Reading a nanobody interface with the ParE toxin

The target was the ParE toxin of the type II toxin-antitoxin system parDE from Cyclonatronum.

Target sequence: MRVTFQPAAQKEMFESVAYYEQKDHGLGSKFLYEIDSTLSLISAYPESGTLLNAYARRVLLKGFPFGVVYRIYNNQIVILAIMHLRRKPNYWVKRS

Starting nanobody, numbered sequentially rather than by an antibody scheme: EVQLVESGGGLVQAGGSLRLSCAASGFTSELIIMTWYRQAPGKEREWVAAIFFNGITSYADSVKGRFTISRDNSKNTVYLQMNSLKPEDTAVYYCNVRVMGRDGRLGSYWGQGTQVTVSS

This is the structural model for those sequences.
């Protein structure tokens, strides 16, 4: 199933990659690797994520305090947020 | 189709310098990370240096202070300037680029590698 990013989710991912690389060399690359692995899981098993509301699901990243928030729309997976788990739970709900 | 070509490898004496290039073609994607890796015979591939979309750079401890990664946006090319080379730097050097396409899909592309040999 095809995966696409909302612009705000893309920005969150890019900023998080840069943040982790500034903490330790190679950590940004590892963060992106875990994102890619999680997207592959979602693409293969779109309904495996925990429901957050009537339409959105979440899968947690391995080894990072982040979740991939997504929905299924028109036979596509739309990434709504690359969400740090300490943020307000519903800040992304207007992204659709 | 995205293609990466490394160049600039060769034989150099210890203490010498080389400049590697990684030229990208065939994509209209947004660059996230461009990374240099190296692999010596019988060893696992080792991360060396990276440059990010916002210009931030990062280096492995073993090369920090001797290697510099840079990007020429006009040529879609990333460079690795290698100074004060040591025999331990002998390896095949690969570039990897991580990109996001216009359709929002992530991509990862590798070059064929360029040999660097540092003699004592």
């Amino acid at each position: 199933m095809r995966v696409t990013f909302q612009p705000a989710a893309q920005k969150e991912m890019f900023e998080s990659v840069a943040y982790y690389e500034q903490k330790d060399h190679g950590l940004g690359s590892k963060f992106l690797y875990e994102i890619d692995s999680t997207l592959s899981l979602i693409s293969a098993y779109p309904e495996s994520g925990t429901l957050l509301n009537a339409y959105a699901r979440r899968v947690l990243l391995k080894g990072f305090p982040f979740g991939v928030v997504y929905r299924i729309y028109n036979n596509q997976i739309v990434i709504l947020a690359i969400m740090h788990l300490r943020r307000k739970p519903n800040y992304w709900v207007k992204r659709s | 189709e995205v293609q990466l070509v490394e160049s600039g490898g060769g034989l150099v004496q210890a203490g010498g310098s080389l400049r590697l290039s990684c030229a990208a073609s065939g994509f209209t994607s947004e660059l996230i990370i461009m990374t240099w890796y190296r692999q010596a015979p019988g060893k696992e591939r080792e991360w060396v240096a990276a440059i990010f979309f916002n210009g931030i750079t990062s280096y492995a401890d073993s090369v920090k202070g001797r290697f510099t990664i840079s990007r020429d946006n006009s040529k879609n090319t990333v460079y690795l300037q290698m100074n004060s080379l040591k025999p331990e730097d002998t390896a095949v050097y690969y570039c990897n680029v991580r990109v996001m396409g216009r359709d929002g899909r992530l991509g990862s592309y590798w070059g064929q590698g360029t040999q660097v040999t540092v003699s004592s």

All structures and binding outcomes here were computed predictions, untested by experiment.

Under the first candidate's two CDR2 mutations, phenylalanine 53 to leucine and tyrosine 59 to histidine, predicted binding was far worse. The binder's Phe53 had rested on target Phe14 and Ala18, while its Tyr59 only grazed target His25. The candidate could not be placed reliably on the target, and neither mutation could be blamed alone. The starting design remained the running best.

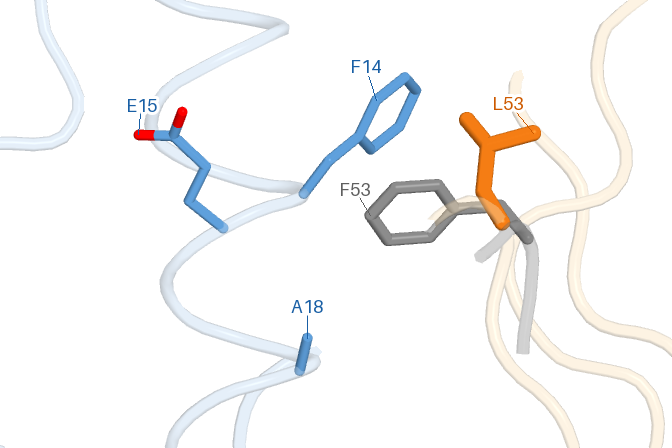
Phenylalanine 53 to leucine, with the old side chain gray, the new one orange, and target Phe14, Glu15 and Ala18 blue. Here and below, any dashes link polar atoms that lie close in one sampled model; the text goes by what most predictions agree on, which may be fewer bonds.

The binder was altered by mutating isoleucine 56 to valine in CDR2. Its modelled grip stayed about the same. One carbon shorter, valine scarcely reached target Gln22, against which isoleucine had packed. Elsewhere, some CDR2 packing disappeared and binder Arg105 gained a salt bridge to target Asp36. The mutation was not kept.

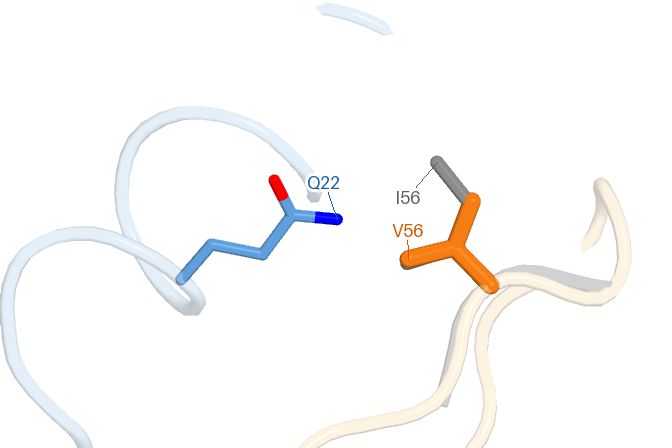
Isoleucine 56 to valine beside target Gln22, with the old binder laid onto the new pose.

Isoleucine 32 to asparagine in CDR1: a far better predicted binder, and the new running best. Isoleucine had lain against target Phe14 and Leu32, whereas asparagine only brushed Phe14. However, binder Leu31 and Ile33 now packed against that ring, and binder Arg98 formed a salt bridge with target Asp36. Giving up one hydrophobic contact probably let the surrounding residues settle more favorably.

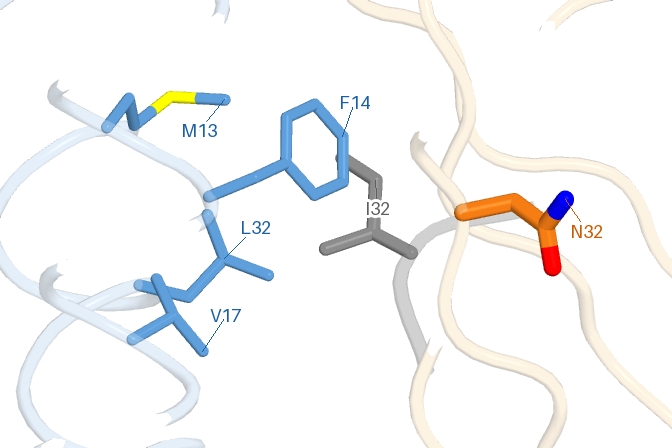
Isoleucine 32 to asparagine, with target Met13, Phe14, Val17 and Leu32.

The serine 58 to asparagine form was predicted to grip less tightly and was dropped. This CDR2 position kept its hydrogen bond and packing with target Glu21 and added contact with target His25. No lost contact explained the decline, though the larger amide may have fitted the space less well.

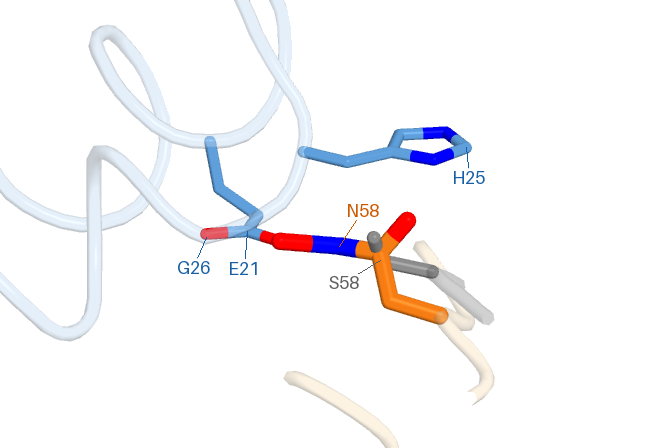
Serine 58 to asparagine, with target Glu21, His25 and Gly26.

Upon mutation of leucine 31 to isoleucine in CDR1 and aspartate 103 to glycine in CDR3, the complex was expected to form far less readily. Binder position 31 still met target Gln10, Lys11 and Phe14, but glycine could not keep the aspartate's salt bridge to target Arg2. Binder Ser58 also lost its hydrogen bond to target Glu21. Either mutation could have contributed, and both were discarded.

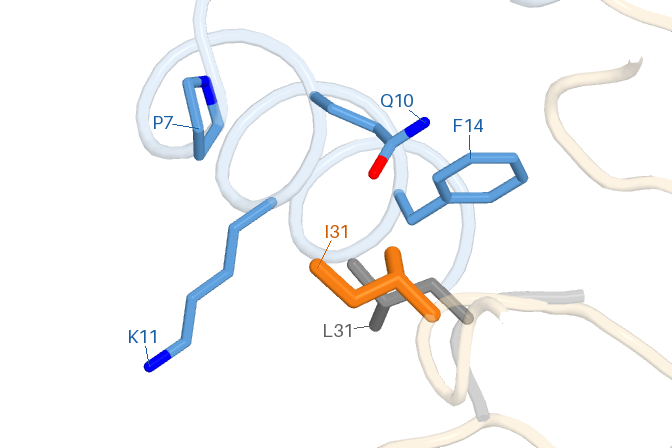
Leucine 31 to isoleucine, with target Pro7, Gln10, Lys11 and Phe14.

Under leucine 31 to valine and tyrosine 59 to asparagine, computed binding was far worse. The shorter valine no longer reached target Lys11, and binder position 59 lost a backbone hydrogen bond to target His25. Binder Met100 also came away from target Phe14. The two mutations' effects could not be separated, and neither was kept.

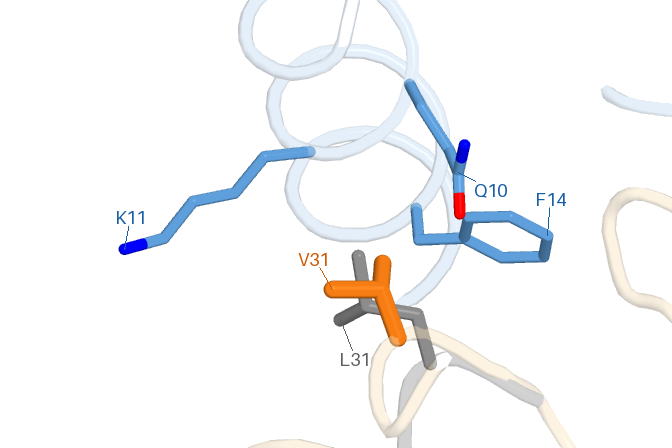
Leucine 31 to valine, with target Gln10, Lys11 and Phe14.

The binder was altered in CDR3 by methionine 100 to isoleucine and arginine 105 to glutamate. Its predicted grip tightened. Isoleucine met the same target residues as methionine: Phe5, Gln10 and Phe14. Binder Arg105 had held a positive charge near target Arg2, and glutamate replaced that likely repulsion with a salt bridge. This was a plausible source of the gain, but neither mutation was tested alone. Both entered the running best.

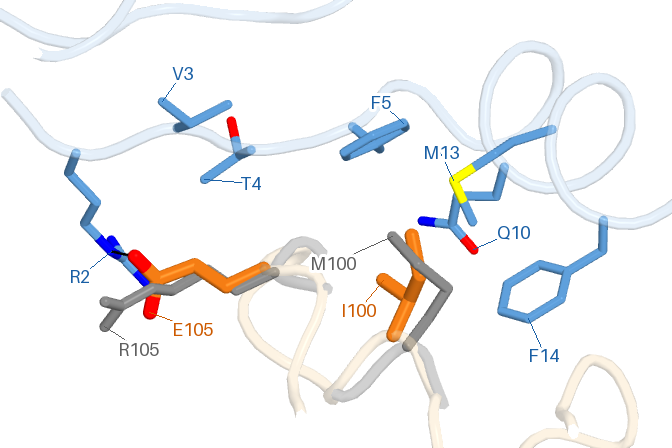
Methionine 100 to isoleucine and arginine 105 to glutamate, with target residues including Arg2, Phe5, Gln10 and Phe14.

Asparagine 32 back to isoleucine: a far worse binder in the model. Isoleucine regained target Phe14 and Leu32, but binder Leu31 and Ile33 both lost that phenylalanine, and Leu31 also lost target Lys11. The reversal supported the inference that isoleucine here made its contacts at its neighbors' expense. Asparagine stayed.

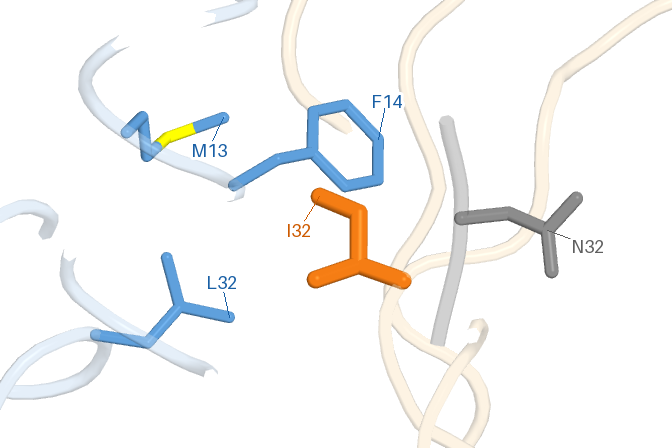
Asparagine 32 to isoleucine, with target Met13, Phe14 and Leu32.

The glutamate 30 to arginine form was predicted to grip about as tightly as the running best. Neither side chain at this CDR1 position made lasting contact with the target, which probably explained why even a charge reversal mattered so little. Glutamate was retained.

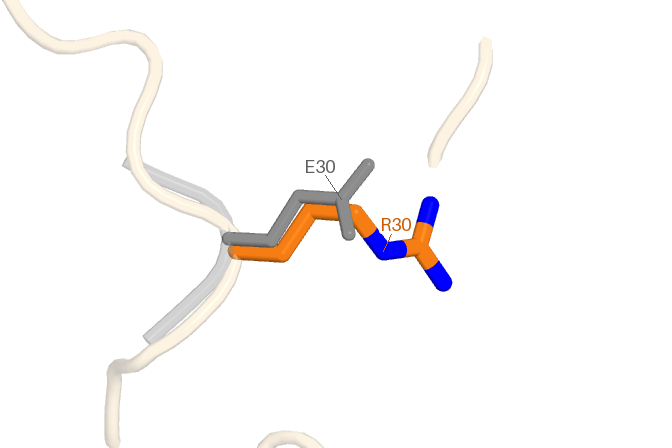
Glutamate 30 to arginine, with no target residue near enough to draw.

Upon mutation of leucine 106 to tryptophan in CDR3, the complex was predicted to form less readily. Leucine had rested on target Met13. Tryptophan also reached target Val3, Phe5, Asp36 and Leu39, and its backbone hydrogen bonded to that of Val3. Meanwhile, binder Leu31, Ile33 and Phe52 lost target Lys11, Val17 and Ala18, respectively. The bulky ring may have shifted the binder along the target helix, so more local contact did not mean a better interface. Leucine stayed.

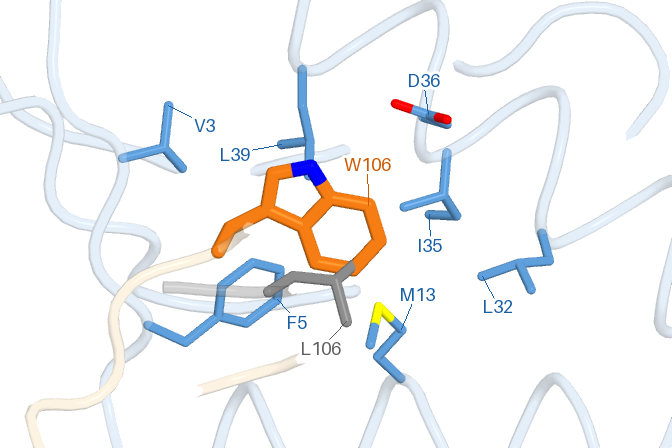
Leucine 106 to tryptophan, with target residues including Val3, Phe5, Met13, Asp36 and Leu39.

Under leucine 31 to isoleucine alone, modelled binding was far worse, and the candidate was rejected. Isoleucine kept target Phe14 but lost target Gln10 and Lys11. These isomers differ in where they branch, and branching next to the backbone apparently suited this site poorly, consistent with the valine candidate. This mutation could have accounted for the earlier decline when paired with glycine 103, leaving the value of binder Asp103 unsettled.

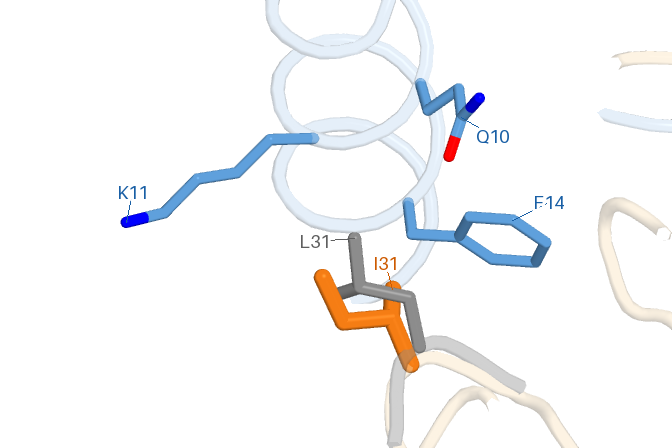
Leucine 31 to isoleucine, with target Gln10, Lys11 and Phe14.

The binder was altered by phenylalanine 52 to leucine in CDR2. Its computed grip tightened, making this the running best. Leucine preserved the packing against target Val17, Ala18 and Glu21. The binder's framework Trp47 gained contacts with target Glu21 and Gly26 and a hydrogen bond to target Ser29, although binder Ile33 and Phe53 gave up some packing. The smaller side chain may have let the framework approach more closely.

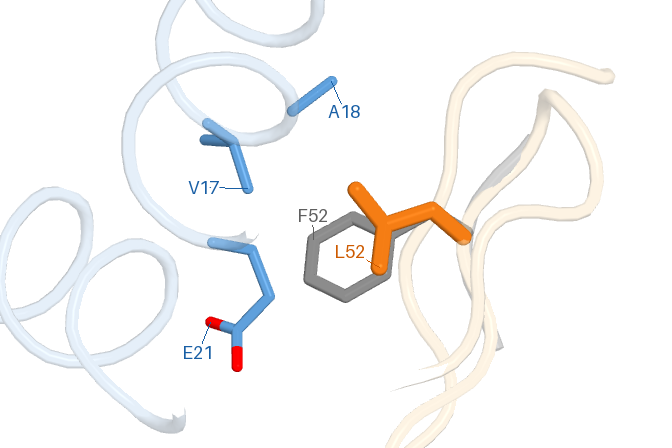
Phenylalanine 52 to leucine, with target Val17, Ala18 and Glu21.

Phenylalanine 53 to threonine: a far worse predicted binder, which was set aside. Threonine still touched target Phe14 but lost target Ala18, and binder Trp47 lost target Glu21. A broad aromatic ring probably covered these successive helical turns better than a smaller side chain could, a reading that also fitted the first candidate's leucine.

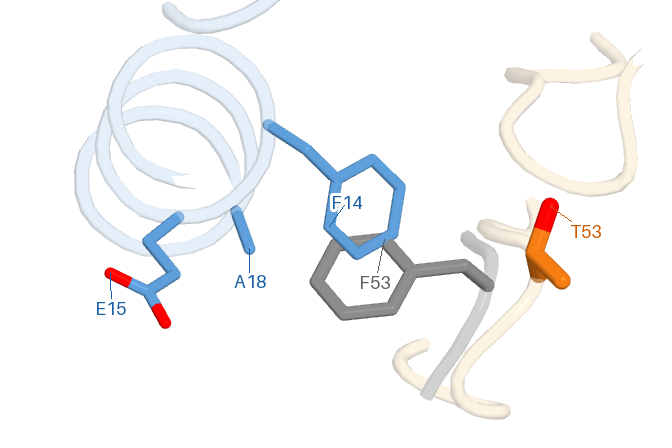
Phenylalanine 53 to threonine, with target Phe14, Glu15 and Ala18.

The leucine 31 to tyrosine form was expected to grip about as tightly and was not adopted. Tyrosine maintained the contacts with target Gln10, Lys11 and Phe14, though binder Phe53 lost target Ala18. Like leucine, tyrosine has no branch at its beta carbon, suggesting that shape near the backbone mattered more here than overall size.

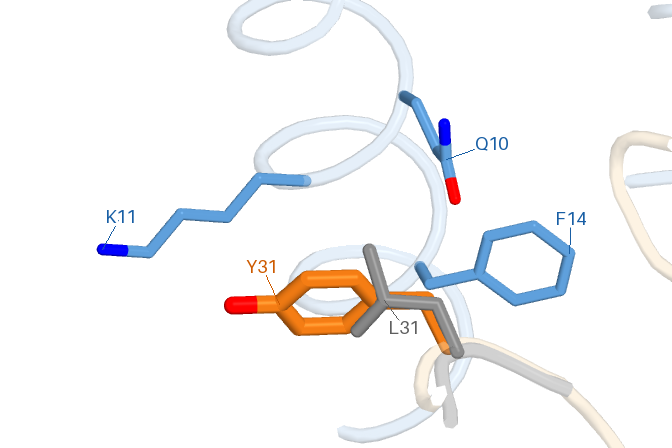
Leucine 31 to tyrosine, with target Gln10, Lys11 and Phe14.

Upon mutation of tyrosine 59 to threonine, the modelled complex formed about as readily. Both residues only skimmed target His25, which gained a contact from binder Asp61. The ring seemed dispensable at this edge of the interface, but the running best remained unchanged.

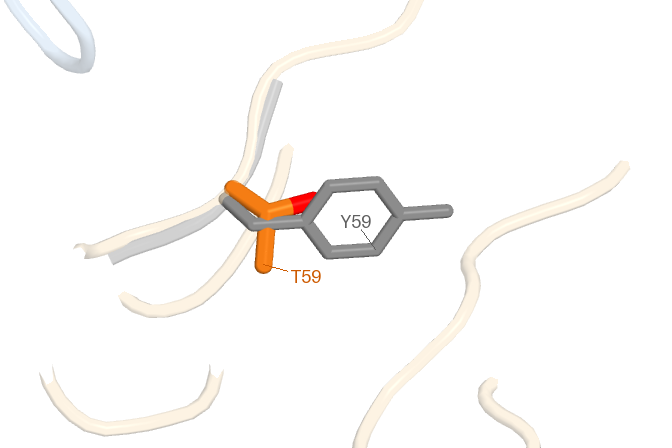
Tyrosine 59 to threonine, with no target residue near enough to draw.

Under leucine 52 to methionine, predicted binding was worse. Methionine retained target Ala18 and Glu21 but lost target Val17, which both leucine and phenylalanine had reached in their running best designs. Binder Phe53 also exchanged target Ala18 for Glu15. The flexible, unbranched chain probably filled this patch less snugly, and leucine was kept.

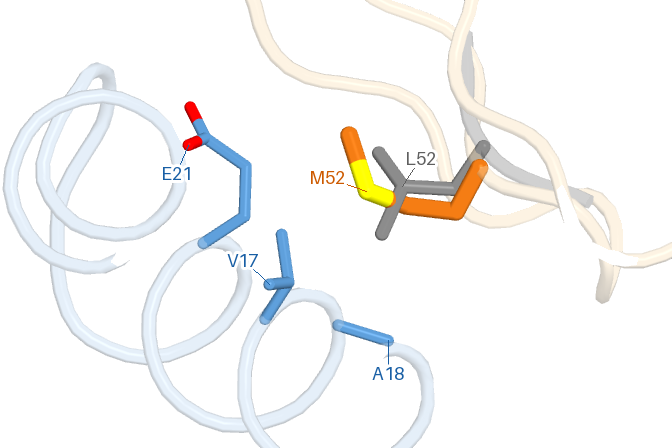
Leucine 52 to methionine, with target Val17, Ala18 and Glu21.

The binder was altered by glycine 104 to aspartate in CDR3. Its predicted grip loosened greatly. Glycine had made a backbone-to-backbone hydrogen bond with Phe5 in a target strand. The candidate had no trustworthy bound arrangement, so its contacts were unknown. An added side chain may have crowded the strand or disfavored the loop shape behind that bond. Glycine stayed.

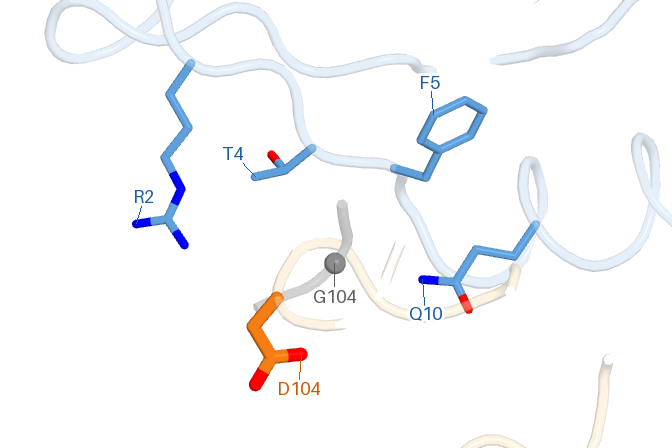
Glycine 104 to aspartate, laid onto the earlier design's pose, with target Arg2, Thr4, Phe5 and Gln10.

Serine 58 to threonine with isoleucine 100 to leucine: a far worse binder by prediction. Threonine kept the hydrogen bond to target Glu21, while leucine held target Phe5 and Gln10 but traded Met13 for Phe14. Binder Trp47 lost target Glu21 and Gly26. These conservative mutations may have unsettled the framework's fit, though their shares were unknown. Neither was carried forward.

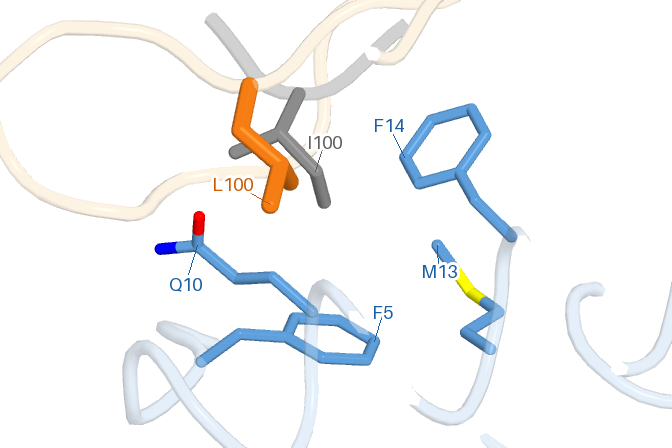
Isoleucine 100 to leucine, with target Phe5, Gln10, Met13 and Phe14.

Upon mutation of serine 58 to proline, the complex was expected to form less readily. Proline lay against target Glu21 and His25 but had no hydroxyl to hydrogen bond with the glutamate. Binder Trp47 also lost its contact with target Glu21 and its hydrogen bond to target Ser29. These losses plausibly explained the decline, and serine stayed.

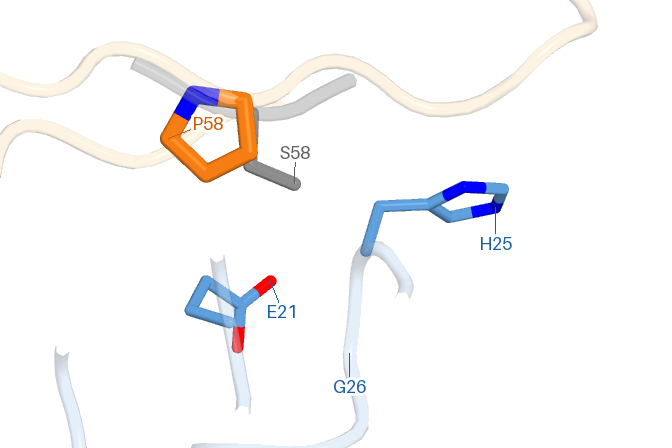
Serine 58 to proline, with target Glu21, His25 and Gly26.

The overall best design carried isoleucine 32 to asparagine, phenylalanine 52 to leucine, methionine 100 to isoleucine and arginine 105 to glutamate. It was predicted to bind far better than the start, with a confidently modelled interface.

Final sequence: EVQLVESGGGLVQAGGSLRLSCAASGFTSELNIMTWYRQAPGKEREWVAAILFNGITSYADSVKGRFTISRDNSKNTVYLQMNSLKPEDTAVYYCNVRVIGRDGELGSYWGQGTQVTVSS

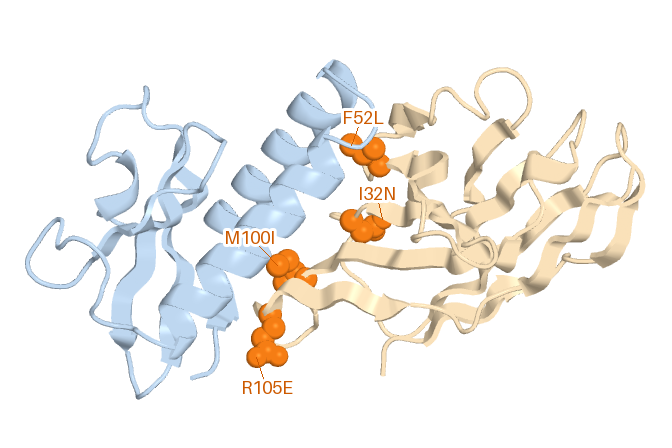
The whole final complex, with the target pale blue, the binder pale orange and side chains that differ from the start as orange spheres.

Along the target helix from Gln10 to Gln22, the predictions favored well-shaped hydrophobic binder residues: leucine or tyrosine at 31, leucine at 52, phenylalanine at 53, and isoleucine or valine at 56. They preferred asparagine over isoleucine at binder position 32, and a small serine at 58 to hydrogen bond with target Glu21, with framework Trp47 seated nearby.

In CDR3, the favored binder placed Ile100 and Leu106 against target Phe5 and Met13, and kept Gly104 for backbone pairing. Its acidic Asp103 and Glu105 faced target Arg2, and its Arg98 met target Asp36, although no candidate isolated these charge pairs. The predictions argued against beta branching at binder position 31, methionine at 52, smaller residues at 53, replacing serine at 58, aspartate at 104 and tryptophan at 106. Above all, they disfavored side chains that gained contacts of their own while costing the rest of the binder its fit.